# Nanobody variants against a DUF2442 domain-containing protein

The target was a DUF2442 domain-containing protein from Chlorobiaceae: MKHQFIRVLAVDILDGFSLRVHFDNGTVRKINLEPILYGELYEPLRNHDFFRQVTVDEEVGTIVWPNGADFDPDLLYAWDEHIDAFAAQMHKVEQSQDR

The starting nanobody, numbered sequentially rather than by an antibody scheme, was: EVQLVESGGGLVQAGGSLRLFCAASGFTSSNGLMAWLRQAPGKRREWVADIDSDGSTVYADSVKDRFTISRDNAKNTVSLQMNSLKPEDTAIYFCARINELTQGGDMFNEGRYDYWGQGTQVTVSS

In silico complex, binder last:
Amino acid sequence: MKHQFIRVLAVDILDGFSLRVHFDNGTVRKINLEPILYGELYEPLRNHDFFRQVTVDEEVGTIVWPNGADFDPDLLYAWDEHIDAFAAQMHKVEQSQDR
Amino acid sequence: EVQLVESGGGLVQAGGSLRLFCAASGFTSSNGLMAWLRQAPGKRREWVADIDSDGSTVYADSVKDRFTISRDNAKNTVSLQMNSLKPEDTAIYFCARINELTQGGDMFNEGRYDYWGQGTQVTVSS
């Protein structure tokens, strides 16, 4: 990515746990958040009524939920490149809780 | 004045195909998203698919791989090709324009759309 300050301009809530994110460089990404909805901050997003409360914080330039959950705009922009590693990390957290 | 008119609905057997058309008029800047929604009896209207001005498409999981949305900007029309139809696809199908004056929104919320057509009935018999 060449743009140092990528910003989210808009978000559409799709079905499931998917969003369509619009960035200030004109790029649009479809993002499925389900694989990473674990832990104290992100598990609440599994409630669909709460999930649908996502907004764009114009000062920060990213999506945010009422409990303060958010995502780095660069992570959202490059979601396909990072999701496998991110999901693997969340799986490790889940398995350690089983011990 | 923006007007959206759907056509192509009808009665079809399960497993069959049908193509819907949406004719738009009064659009002076049509680079935005256009959508198909449907309303089954006794249920709320639900988003089915949308397409932007450059042809990028998104589909609801319930219709993915069976329905294809397409756009002909020269004719100012949007189409929905529906294959492998199921009785569960029975509904009134609506063409709508997505309101781009907001920071996005819930595709299942009627407030996300600023213009609607009258709808066209699709009935899939078992």
């Amino acid at each position: 990515m060449k743009h140092q300050f990528i910003r989210v301009l808009a978000v559409d809530i799709l079905d499931g746990f998917s969003l369509r994110v619009h960035f200030d460089n004109g790029t649009v990404r479809k993002i499925n958040l389900e694989p990473i909805l674990y832990g104290e901050l992100y598990e609440p997003l599994r409630n669909h009524d709460f999930f649908r409360q996502v907004t764009v914080d114009e000062e920060v330039g990213t999506i945010v939920w009422p409990n303060g959950a958010d995502f780095d705009p660069d992570l959202l922009y490059a979601w396909d490149e990072h999701i496998d590693a991110f999901a693997a990390q969340m799986h490790k957290v889940e398995q350690s809780q089983d011990r | 004045e923006v007007q959206l008119v759907e056509s192509g609905g009808g009665l079809v057997q399960a497993g069959g195909s049908l193509r819907l058309f949406c004719a738009a008029s009064g659009f002076t800047s049509s680079n935005g998203l256009m959508a198909w929604l449907r309303q089954a009896p006794g249920k709320r209207r639900e988003w089915v698919a949308d397409i932007d001005s450059d042809g990028s498409t998104v589909y609801a999981d319930s219709v993915k791989d069976r329905f294809t949305i397409s756009r002909d900007n020269a004719k100012n029309t949007v189409s929905l090709q529906m294959n492998s139809l199921k009785p569960e696809d029975t509904a009134i199908y609506f063409c709508a324009r997505i309101n781009e004056l907001t920071q996005g929104g819930d595709m299942f919320n009627e407030g996300r759309y600023d213009y609607w057509g009258q709808g066209t009935q699709v009935t899939v018999s078992s």

Every structure and binding outcome here came from computation, with nothing measured by experiment.

## T102S

We began in the binder's CDR3 with T102S, at a threonine that had no steady contact with the target. Taken on its own, the mutation was predicted to favor binding, and this design became the template, our running best. S102 only grazed target A10, so the contacts did little to explain the gain.

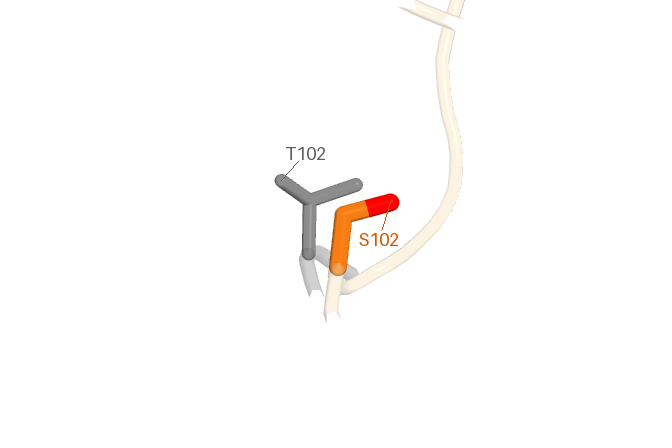
T102S is shown with the old side chain gray and the new one orange; target residues, blue in close-ups, are too distant to appear here. In every panel, a dashed line is a polar contact in that particular model; the text follows the consensus of the predictions, so the two can differ.

## Q103V

Next door, binder Q103 made a backbone hydrogen bond with target V11, and both hydrogen-bonded to and rested against target E58. With Q103V, modelled binding dropped, and the template stayed. The valine merely brushed target L9, A10 and V11. Short, branched and nonpolar, it probably could neither reach E58 nor preserve the backbone pairing.

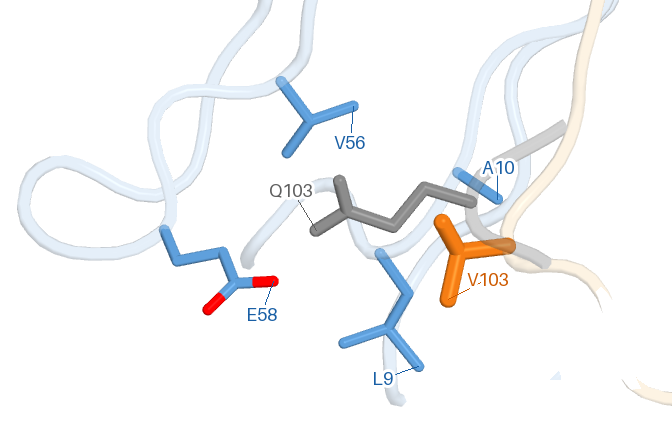
Q103V is shown with target L9, A10, V56 and E58.

## S102G and G104D

In CDR3, S102 lightly touched target A10, as G104 did A10, V11 and D12. Applying S102G and G104D yielded a far looser predicted binder, which was set aside. No reliable bound arrangement emerged. An aspartate near target D12 may have been repelled, although the two mutations were not separated.

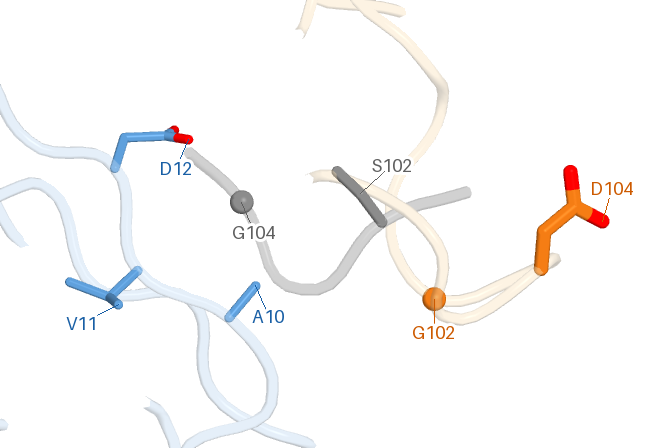
S102G and G104D are overlaid on the template's pose beside target A10, V11 and D12.

## D50E and G105W

Binder D50, in CDR2, formed a salt bridge with target R20. In CDR3, the backbone of G105 hydrogen-bonded to target D12 and to the backbones of V11 and I13. D50E with G105W probably left the binder holding far less tightly, by the prediction, and neither was kept. The complex could not be modelled confidently; either a longer acid or a bulky ring might have disrupted it.

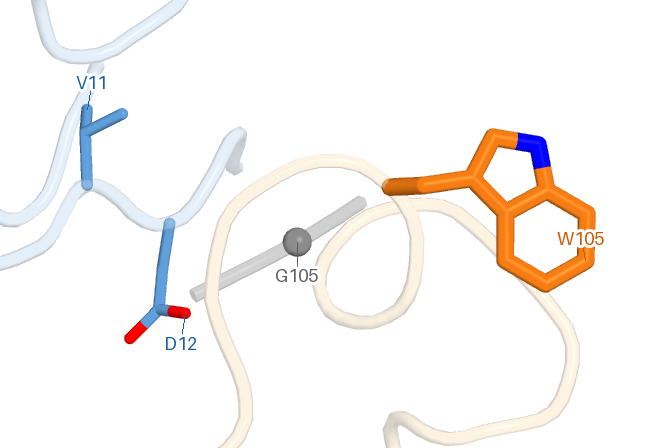
G105W is overlaid on the template's pose beside target V11 and D12.

## G105Y

G105Y changed only that glycine, with its backbone bonds to target V11, D12 and I13. Taken alone, it appeared in the model to disfavor binding strongly, so glycine stayed. The nanobody found no convincing placement. Backbone pairing brings two chains close together, and there was probably no room for an aromatic ring.

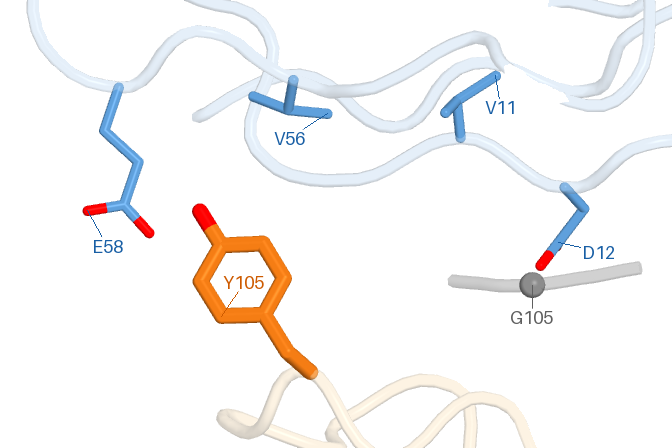
G105Y is overlaid on the template's pose beside target V11, D12, V56 and E58.

## G104M and F108L

This design combined G104M and F108L in CDR3, where G104 skimmed target A10 through D12 and F108 lay against target D15. Binding fell sharply, per the model, and the template stood. With no trustworthy structure, we could not tell crowding at position 104 from loss of the ring at 108.

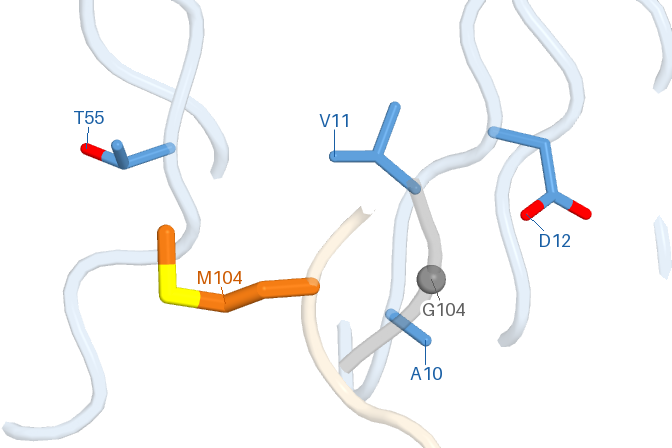
G104M is overlaid on the template's pose beside target A10, V11, D12 and T55.

## V58D and I98R

Binder V58, in CDR2, sat against target L14 and K30, while I98, in CDR3, had no consistent target contact. V58D and I98R produced a much looser predicted binder and were not adopted. Its position on the target was uncertain. Arginine at the base of CDR3 might have disturbed the loop, but this pair could not establish that.

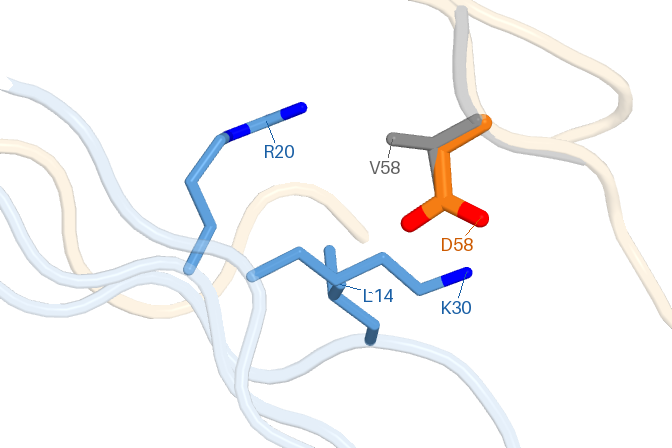
V58D is overlaid on the template's pose beside target L14, R20 and K30.

## L33W and V58M

In CDR1, L33 leaned on target R20, while binder V58 still touched target L14 and K30. L33W and V58M probably left the binder gripping more tightly, according to the model, and both entered the template.

W33 kept the contact with R20, and M58 lay against R20 and K30. Target K30 also gained a hydrogen bond from the backbone of binder Y59 and a salt bridge with binder D61, which stopped packing against target D15. The larger side chains may have filled this region better, though neither could take the credit alone.

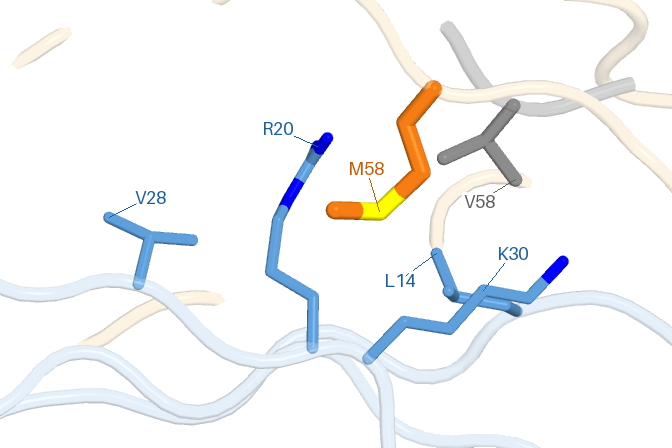
V58M is shown with target L14, R20, V28 and K30.

## D52I and M58D

Both mutations fell in CDR2, where D52 had no steady partner and M58 touched target R20 and K30. Taken together, D52I and M58D were predicted to favor binding, and both were carried forward.

Binder I52 packed against target R20 and V28, while D58 touched target L14 and formed salt bridges with both R20 and K30. Binder W33 left R20 and rested on target H22. Binder Y59 and D61 lost their bonds to K30, and D61 settled back against target D15. The pair plausibly moved a negative charge to where two basic residues could use it, while adding nonpolar contact. It also showed that aspartate was acceptable at 58, at least in this setting, which cast more suspicion on I98R.

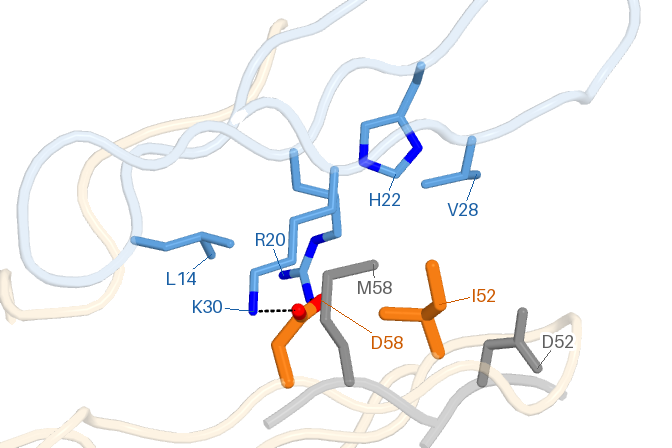
D52I and M58D are shown with target L14, R20, H22, V28 and K30.

## I52D and M107V

I52D replaced the isoleucine lying on target R20 and V28. M107V replaced a CDR3 methionine that packed against target D12 and paired with the backbone of I13. Computed binding dropped steeply, and the template was retained.

Binder D52 made no lasting contact, and W33 returned to target R20. V107 kept the backbone bond but touched target L14 instead of D12. Lost packing at either site could have been responsible.

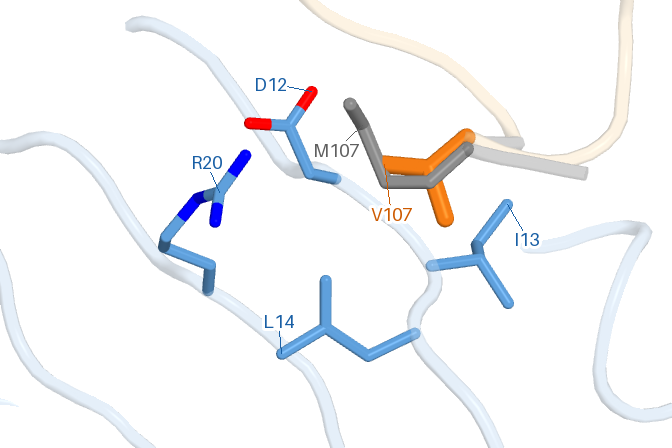
M107V is shown with target D12, I13, L14 and R20.

## W33L and D50Q

Binder W33 rested on target H22, and D50 paired with target R20. W33L and D50Q, applied to the template, gave a far weaker binder in the prediction and were discarded. No dependable pose remained to inspect. Glutamine cannot form a salt bridge and leucine offers less surface than tryptophan, so both may have contributed.

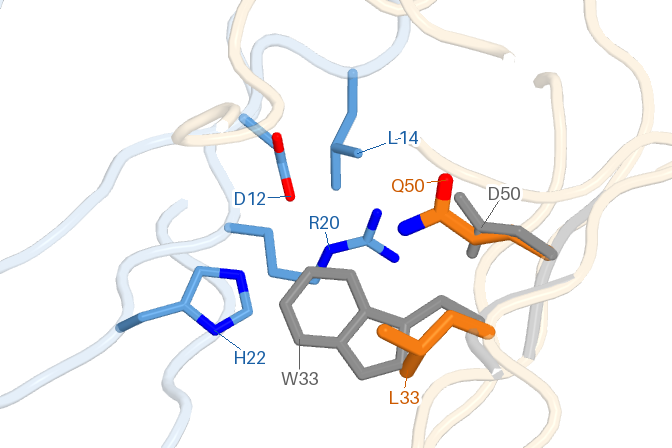
W33L and D50Q are overlaid on the template's pose beside target D12, L14, R20 and H22.

## W33L and D106N

Here W33L again removed the ring on target H22, while D106N changed a CDR3 aspartate that touched target I13 and formed a salt bridge with target R52. The pair probably left the binder much less tightly bound, as modelled, and was not kept.

L33 just grazed target R20. N106 still touched I13 but lost R52. Because asparagine is about the size of aspartate, that lost contact suggested a need for charge, although W33L may have shared in the decline.

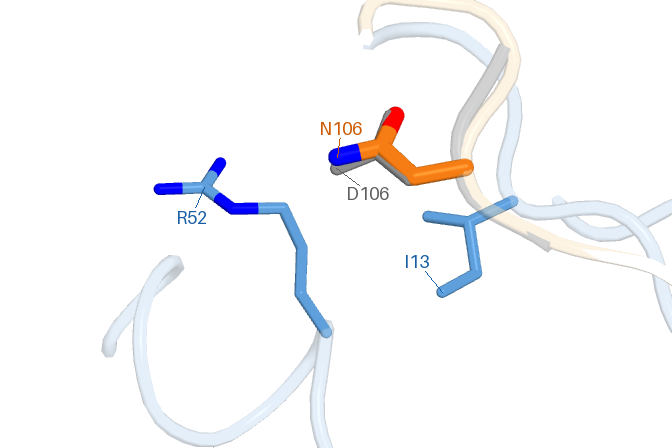
D106N is shown with target I13 and R52.

## D50L and D58N

D50L and D58N neutralized two CDR2 acids. Both had formed salt bridges with target R20, and D58 also engaged target K30 and L14. Taken as a pair, the mutations appeared to disfavor predicted binding heavily, so the aspartates remained. The model could not place this design with confidence, perhaps because the target's basic patch had lost its countercharges.

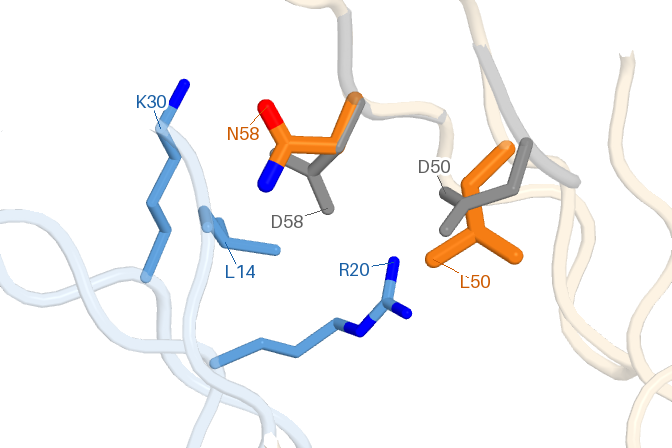
D50L and D58N are overlaid on the template's pose beside target L14, R20 and K30.

## I52E and M107Y

Then came I52E, at the binder's contact with target R20 and V28, and M107Y, at its contact with target D12 and I13. Modelled binding fell a long way, leaving the template unchanged. The binding geometry was unresolved. Glutamate may have suited the nonpolar V28 poorly, or a rigid ring may not have fitted where flexible methionine did.

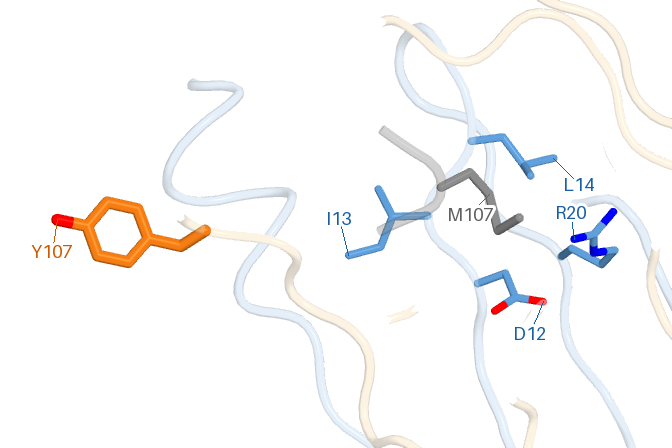
M107Y is overlaid on the template's pose beside target D12, I13, L14 and R20.

## I52D and Q103H

Binder I52 covered target R20 and V28, and Q103 engaged target V11 and E58. Introducing I52D and Q103H yielded a design expected to bind far more loosely, and it was dropped.

D52 again had no stable partner, and binder W33 again touched target R20. H103 kept the hydrogen bonds to V11 and E58 but lost the packing against E58. The repeated decline with I52D suggested that the isoleucine mattered, though it was never changed alone.

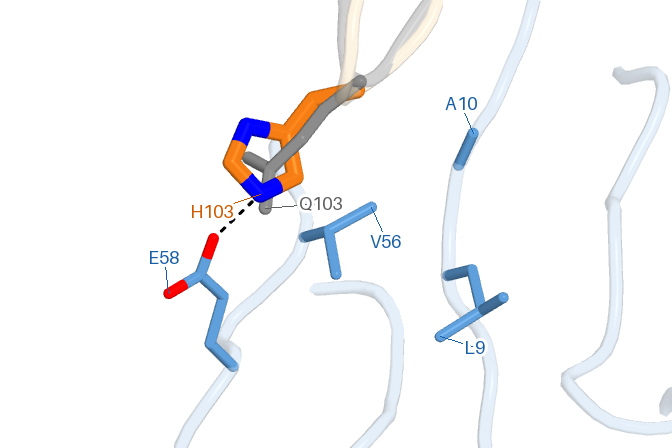
Q103H is shown with target L9, A10, V56 and E58.

## Q103P and G105D

Binder Q103 and G105 both paired with the backbone of target V11; Q103 also reached target E58, and G105 reached D12 and I13. Q103P with G105D probably weakened binding greatly, by the calculation, and the template stood.

P103 only skimmed target L9, A10 and V11, whereas D105 kept the glycine's backbone bonds. Proline lacks an amide hydrogen and constrains the chain, which may have broken the pairing at 103. A new acid near target D12 may have added to the cost.

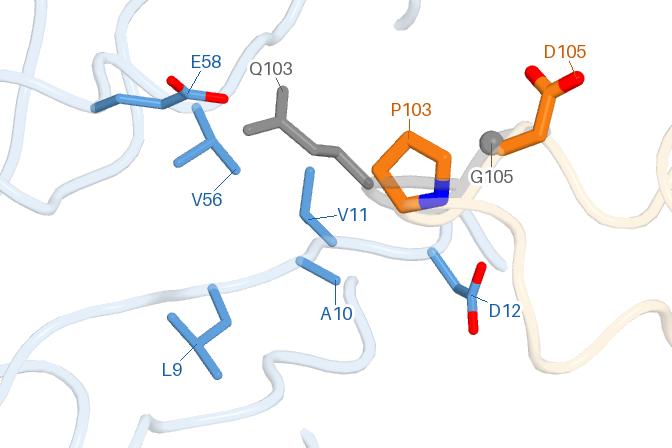
Q103P and G105D are shown with target L9, A10, V11, D12, V56 and E58.

## D106A and M107R

D106A removed the binder acid that contacted target I13 and R52, and M107R replaced the methionine lying along target D12 and I13. Taken together, they were predicted to disfavor binding severely, and neither was adopted. No credible complex emerged. Losing an acid and adding a base may have made the loop a poor match for target R52.

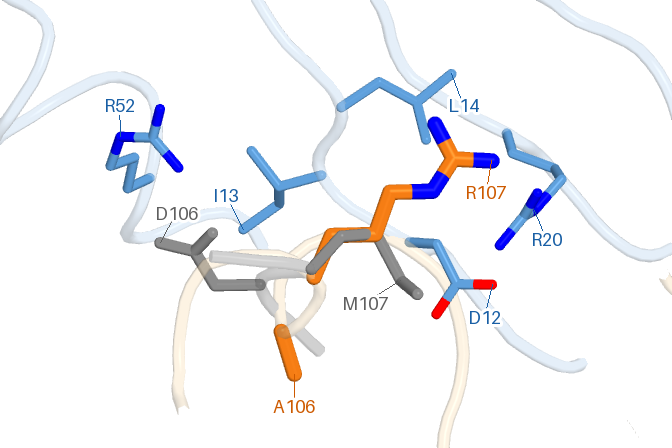
D106A and M107R are overlaid on the template's pose beside target D12, I13, L14, R20 and R52.

## What the target favored

The best design overall carried L33W, D52I, V58D and T102S. Its predicted binding was far better than that of the starting nanobody, and its interface was modelled with confidence.

Its sequence was: EVQLVESGGGLVQAGGSLRLFCAASGFTSSNGWMAWLRQAPGKRREWVADIISDGSTDYADSVKDRFTISRDNAKNTVSLQMNSLKPEDTAIYFCARINELSQGGDMFNEGRYDYWGQGTQVTVSS

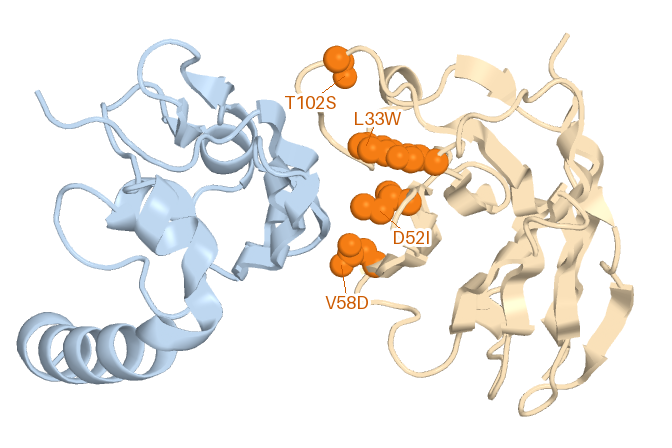
The whole final complex is shown with the target pale blue, the binder pale orange and the side chains that differ from the start as orange spheres.

The predictions favored a CDR3 that paired its backbone with the target strand at V11 and I13, through binder Q103, G105 and M107. They preferred glutamine at 103 to reach target E58, glycines at 104 and 105, methionine at 107, and serine over threonine at 102. Around that pairing, they favored acids facing the target's bases: binder D50 at R20, D58 at R20 and K30, and D106 at R52.

Nonpolar side chains completed the modelled interface, with binder I52 on target R20 and V28, W33 on H22, and F108 on D15. Binder W47 on target L14, D61 on D15 and R112 on D12 also made contact, but were never varied.

The predictions argued against valine at binder position 103 and tyrosine at 105, each tested alone. Less certainly, because the mutations came in pairs, they argued against adding a side chain at 104, putting proline at 103 or an acid at 52, replacing M107, and neutralizing the aspartates at 50, 58 and 106.